# Mutating a minibinder against a DUF6894 domain-containing protein

The target is a DUF6894 domain-containing protein.

Target sequence: MPRFFFHIRTRDGQLLKDPEGQECANLQVVEDDAMASAKEILAEGLLAGKPLLTGNSFEIFDERDVLVLEFPFSRAAEKPGARP

Starting binder: GRIVLFIDVSAKGEELVRNAEKIEKEIMAALRKEMKNEKEYRLKFRNFFLLLAISSSGRFSLTFKSRKDAEIFAKVLRKVLGDKVKVRVEEVQ

Predicted structure:
Amino acid sequence: MPRFFFHIRTRDGQLLKDPEGQECANLQVVEDDAMASAKEILAEGLLAGKPLLTGNSFEIFDERDVLVLEFPFSRAAEKPGARP
Amino acid sequence: GRIVLFIDVSAKGEELVRNAEKIEKEIMAALRKEMKNEKEYRLKFRNFFLLLAISSSGRFSLTFKSRKDAEIFAKVLRKVLGDKVKVRVEEVQ
């Protein structure tokens, strides 16, 4: 099963590398996992005093170090059903 | 109520930056050993490291679905970070 590395690009430009990656069957699973994680991170903002976490993003790479998906956390603040 | 792990990391500065890769690997390895749900511990790991990286105070929190998982995560943080971290688990209204 393909392995993907969910790196996080912070608003100020830091890249927080995923040290292990995770196996996902395809890019749809990758995007679903990115959405779920981003939603959880945004929800934590109230308790952490960071309500504007929407400026961060996932930069997701495959095993060949190729960027296959960029997922802005702001997408997790949108209505899920608004997309086709 | 919600189960919340409150985290205060006193050594956020130079030492954490210098050893970030080693510390990340140690926390992930311990979480894999203690938490059975791979998807869940990877999710919490991502959340922890983002919040740690952007928090200027070193104080933040994570919400868990169960008190058991929150206590496991707290145990891992104490084990890896020692006296550089203070953690407590609370149920919040």

Every structure and outcome here reflects how a prediction model sees the interface, and none comes from an experiment.

## Helix 2 and the surrounding contacts

The first candidate is L43Y/S55M. The binder's Leu43, in helix 2, rests against target Ser37 and Glu40, while its loop residue Ser55 grazes target Lys50. The pair underperforms the starting design in silico. The model cannot place this binder reliably. Tyrosine may be too bulky beside the target helix, but either mutation could be responsible.

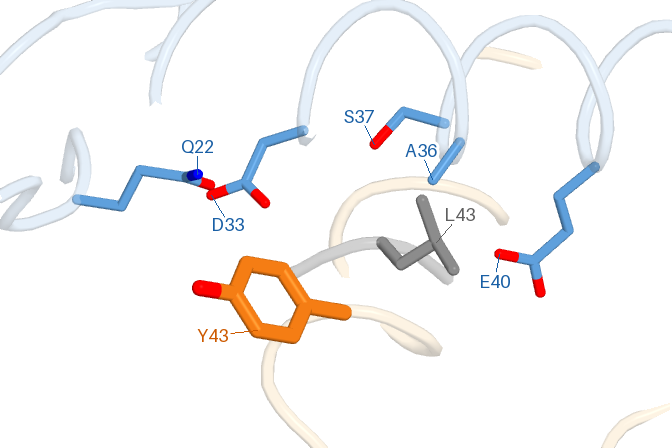
L43Y beside target Gln22, Asp33, Ala36, Ser37 and Glu40, with the old side chain gray, the new one orange and target residues blue. Each close-up shows one of several predicted models, with close polar atoms joined by dashes; a bond that most other predictions lack is treated as absent in the text.

L51V shortens a helix 2 leucine that lightly touches target Glu44 and Leu53. The mutation is expected to hurt. No dependable binding pose emerges, possibly because valine branches close to the backbone and suits a helix less well than leucine.

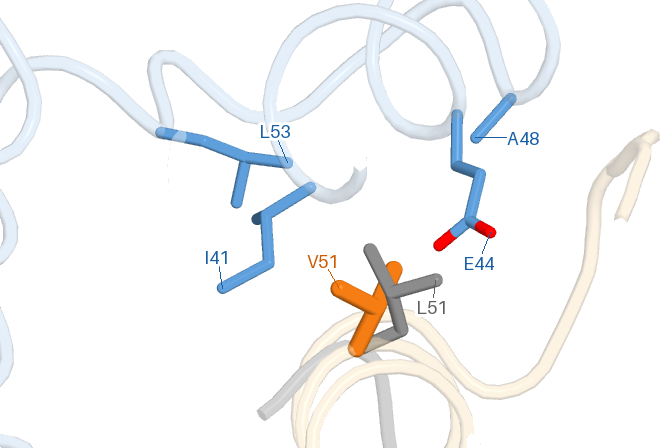
L51V with target Ile41, Glu44, Ala48 and Leu53.

R2K/M28S changes the binder's Arg2, in strand 1, which skims target Leu47, and its Met28, in helix 1, which lies against target Glu20. By the model, this candidate is far less likely to bind. Its placement is uncertain. Losing methionine's long nonpolar side chain seems the more drastic change, although the two are not tested apart.

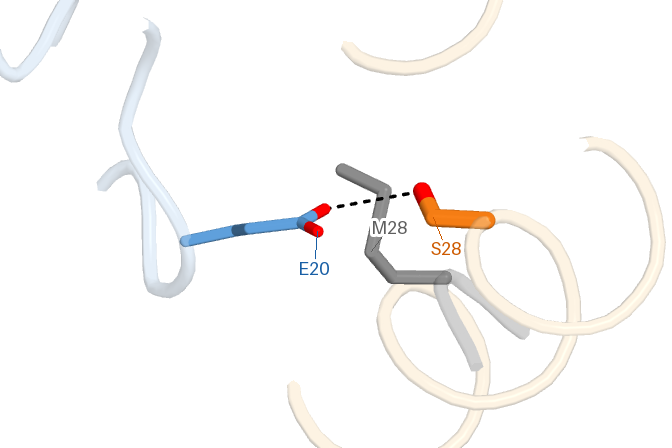
M28S next to target Glu20.

L43R replaces the helix 2 leucine lying over target Ser37 and Glu40. It outperforms the starting design in silico and becomes the current lead. The arginine keeps both contacts and adds a salt bridge to target Asp33, which the binder's Arg46 now pairs with too. These charge pairs probably outweigh the packing lost between binder Phe45 and target Pro19, and between binder Ile54 and target Leu53.

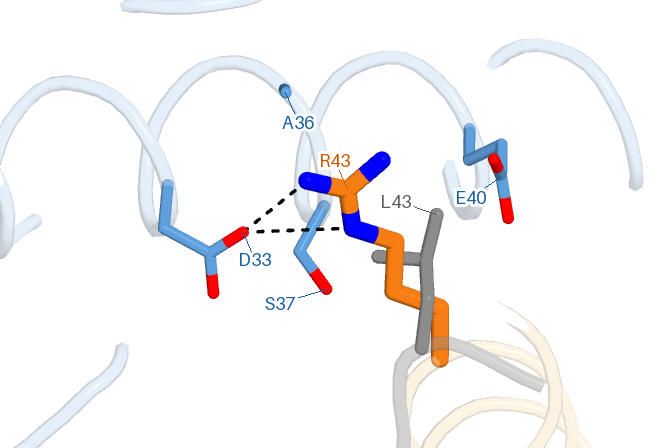
L43R among target Asp33, Ala36, Ser37 and Glu40.

K44N alters the neighboring helix 2 lysine, which in the current lead only brushes target Glu44. It is expected to hurt badly, and the model settles on no clear pose. So light a contact hardly explains this, but the lysine pairs with target Glu40 in the starting design, and its charge may matter along this acidic helix.

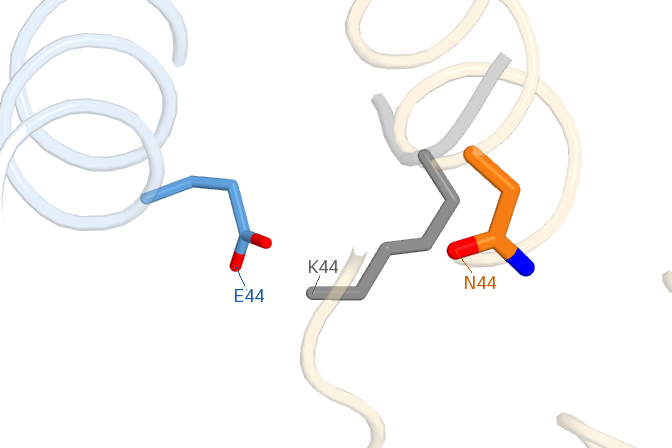
K44N near target Glu44.

N47S trims a helix 2 asparagine that presses on target Ile41 and Glu44. The model rates this candidate more likely to bind, so the current lead now carries L43R/N47S. Serine makes only glancing contact with target Glu40, Ile41 and Glu44. A smaller side chain may let the two helices fit together with less crowding.

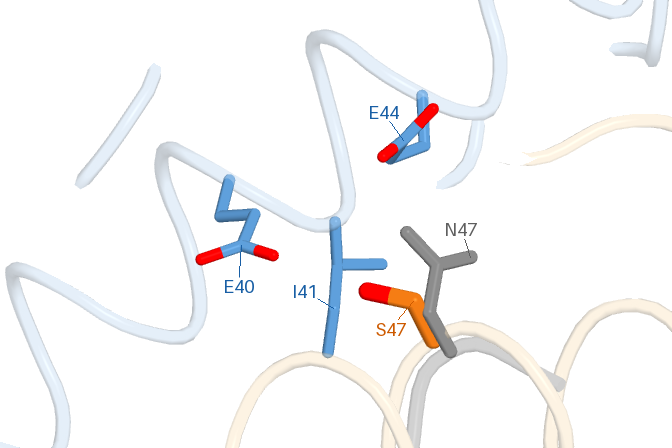
N47S facing target Glu40, Ile41 and Glu44.

R42P/R46E replaces two helix 2 arginines. Binder Arg42 forms a salt bridge with target Glu20, hydrogen-bonds to the target's Gly21 backbone and touches its Gln22, while sitting near the like charge of target Arg3. Binder Arg46 lies against target Phe6 and Phe58, hydrogen-bonds to target Gln22 and Ser37, and pairs with target Asp33. The candidate underperforms by a wide margin in silico, with no trustworthy pose. Proline could distort the helix and glutamate could repel target Asp33, but their shares cannot be separated.

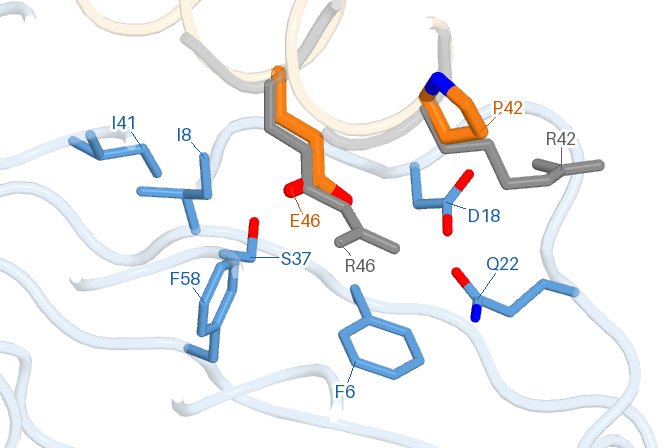
R42P/R46E overlaid on the current lead's pose, with target Phe6, Ile8, Asp18, Gln22, Ser37, Ile41 and Phe58.

## The periphery and strand 2

V17S/S57Y changes the binder's Val17, in helix 1, and its Ser57, in a loop, neither of which consistently touches the target. Predicted binding is essentially unchanged, and the current lead stays. The new residues make no lasting contact either, which probably explains why they matter so little.

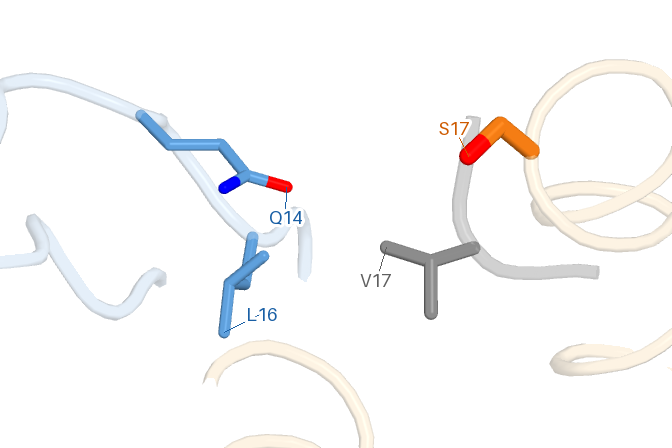
V17S with target Gln14 and Leu16.

L62K puts a positive charge in strand 2, where the leucine just reaches target Glu44. This mutation is expected to hurt. Lysine lies against that glutamate without forming a salt bridge, and the binder's Thr63 loses its side-chain hydrogen bond to it. The nonpolar leucine may help hold the strand in position.

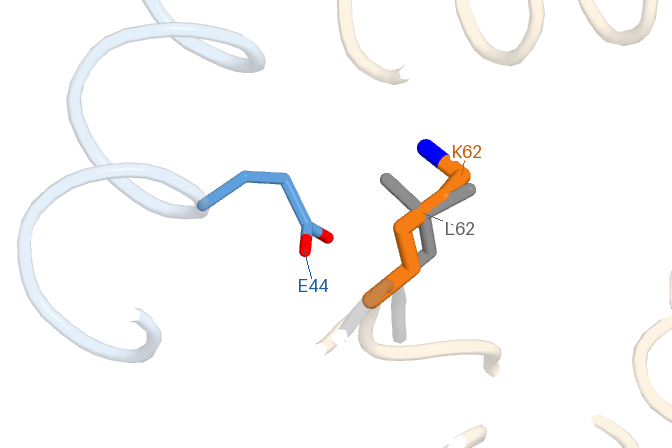
L62K beside target Glu44.

L62H swaps the same leucine, with its faint contact to target Glu44, for histidine. Binding becomes much less likely, by the model. Histidine also sits against the glutamate, so closer contact alone is no benefit. Both results suggest a preference for a hydrophobic residue, though the contacts do not explain histidine's larger penalty.

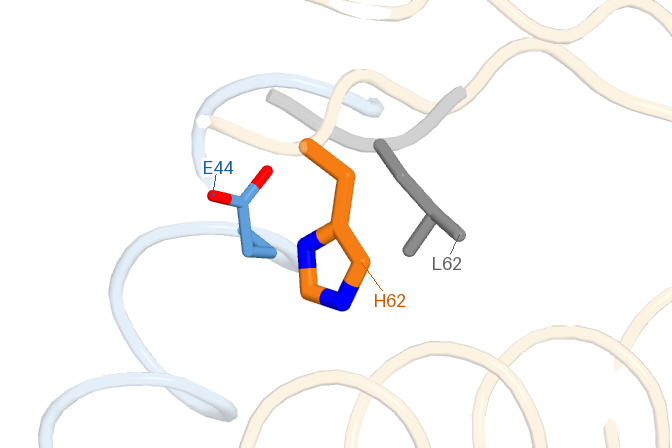
L62H beside target Glu44.

## Around the target's Pro19 loop

R42H changes the helix 2 arginine that engages target Glu20, Gly21 and Gln22 near target Arg3. The candidate is about level with the current lead in silico and is not carried forward. Histidine hydrogen-bonds to target Glu20 and still touches target Gln22. Relief from the nearby like charge may offset the lost salt bridge and backbone hydrogen bond.

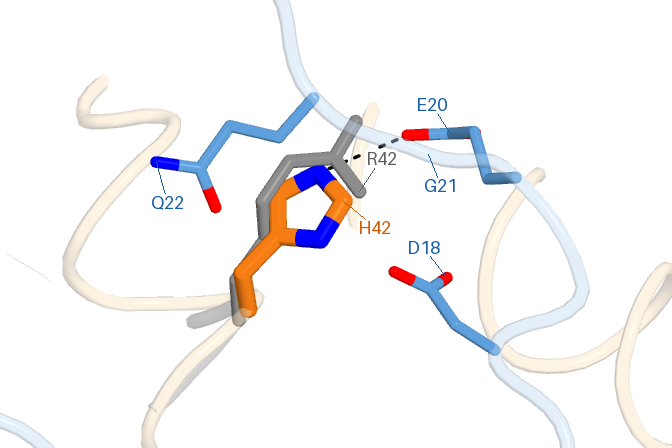
R42H with target Asp18, Glu20, Gly21 and Gln22.

E24W/F60L replaces binder Glu24, in helix 1, which grazes target Lys17 and Pro19, and binder Phe60, in strand 2, which grazes target Lys50. The pair is expected to help, and both mutations join L43R/N47S in the current lead. The tryptophan settles against target Pro19, while the leucine has no persistent target contact. Aromatic rings pack well against proline, a plausible source of the gain, but neither mutation is tested alone.

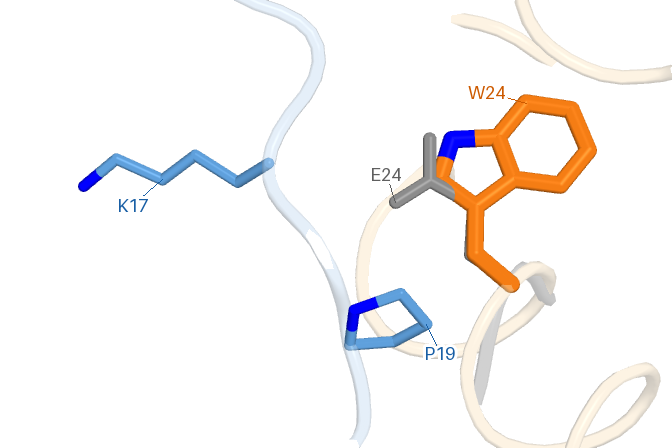
E24W near target Lys17 and Pro19.

## Flanking contacts on strand 2 and both helices

T63R changes a strand 2 threonine that hydrogen-bonds to target Glu44 through both backbone and side chain. In silico, it underperforms severely. Arginine keeps the backbone bond and reaches target Leu47, but the side-chain bond is gone. Binder Met28 and Phe45 also leave target Pro19, while binder Trp24 and Leu50 pick up target Asp18 and Phe73, respectively. An opposite charge apparently cannot replace a well-placed hydroxyl.

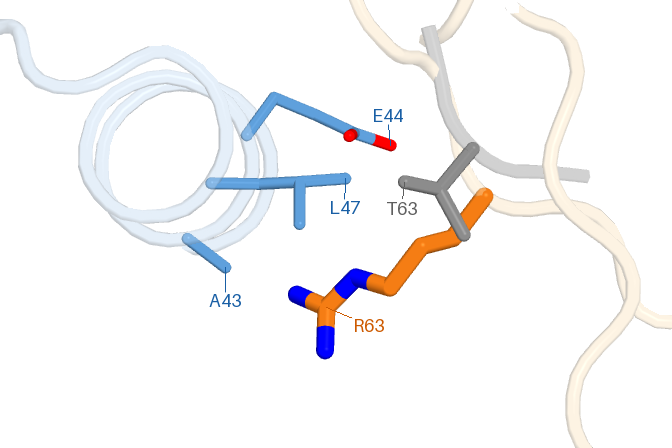
T63R with target Ala43, Glu44 and Leu47.

K25V replaces a helix 1 lysine that leans on target Pro19. The model finds this candidate less likely to bind. Valine scarcely reaches the proline, binder Met28 loses target Pro19 and Glu20, and binder Tyr41 loses its hydrogen bond to that glutamate, although binder Trp24 gains target Asp18. The β-branched side chain may shift how helix 1 meets the loop.

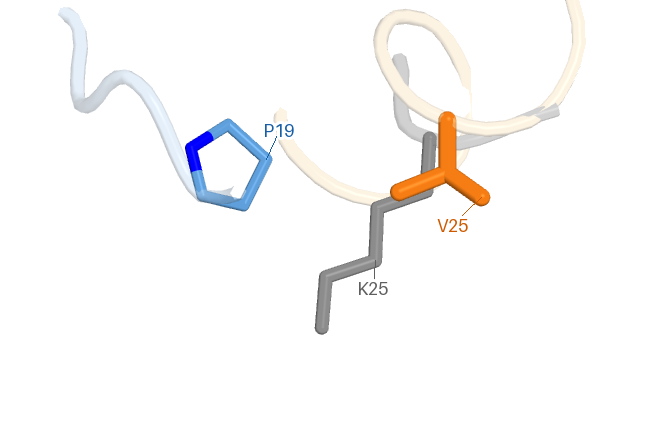
K25V next to target Pro19.

A53V enlarges a helix 2 alanine that sits against target Leu16. It is expected to hurt greatly. Valine keeps that contact, binder Leu51 now rests on target Glu44, and binder Ser55 hydrogen-bonds to target Lys50. These additions do not explain the drop, which may reflect crowding or valine's poorer fit in a helix.

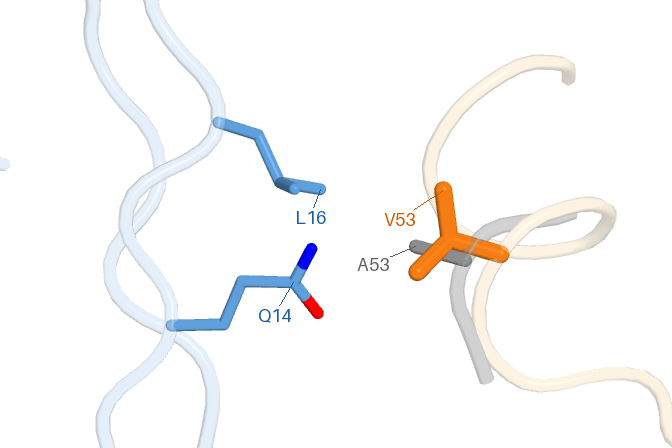
A53V with target Gln14 and Leu16.

K25A cuts the helix 1 lysine on target Pro19 back to a methyl group. Predicted binding holds about steady, and the current lead is kept. Like valine, alanine hardly touches the proline. The lysine's contact therefore seems dispensable, and valine's penalty more likely comes from its shape.

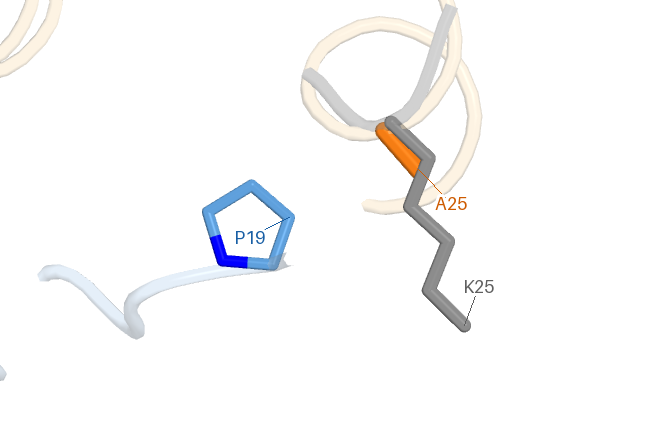
K25A next to target Pro19.

## The whole interface

The best design carries E24W/L43R/N47S/F60L and, by the model, is far more likely to bind than the starting design. Its interface is predicted with confidence.

Final binder: GRIVLFIDVSAKGEELVRNAEKIWKEIMAALRKEMKNEKEYRRKFRSFFLLLAISSSGRLSLTFKSRKDAEIFAKVLRKVLGDKVKVRVEEVQ

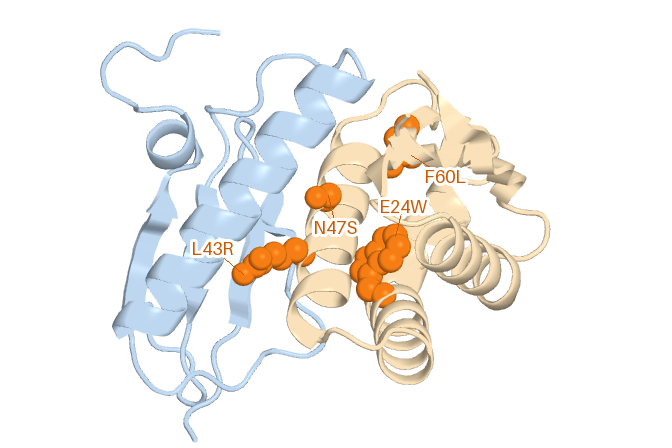
The final complex, with the target pale blue, the binder pale orange and side chains that differ from the start as orange spheres.

The predictions favor a binder whose helix 2 meets the target's acidic helix with positive charge. Binder Arg43 and Arg46 pair with target Asp33, and binder Lys44 with target Glu40 and Glu44. The same helix supplies packing: its Arg46 covers target Phe6 and Phe58, its Leu50 meets target Ile8, Leu16 and Asn56, and its Phe49 and Ala53 also touch target Leu16. Small side chains are preferred at binder positions 47 and 53, and leucine at 51 and 62.

On one flank, the favored design covers target Pro19 with the binder's Trp24, Met28 and Phe45, and offers target Glu20 polar partners in its Arg32, Tyr41 and Arg42. Histidine is tolerated at binder position 42, as is alanine at 25. On the other flank, the predictions favor keeping binder Thr63 and its hydrogen bonds to target Glu44.

They disfavor valine at the binder's helical positions 25, 51 and 53, asparagine at 44, lysine or histidine at 62, and arginine at 63. L43Y/S55M, R2K/M28S and R42P/R46E are also disfavored, though each is judged only as a pair.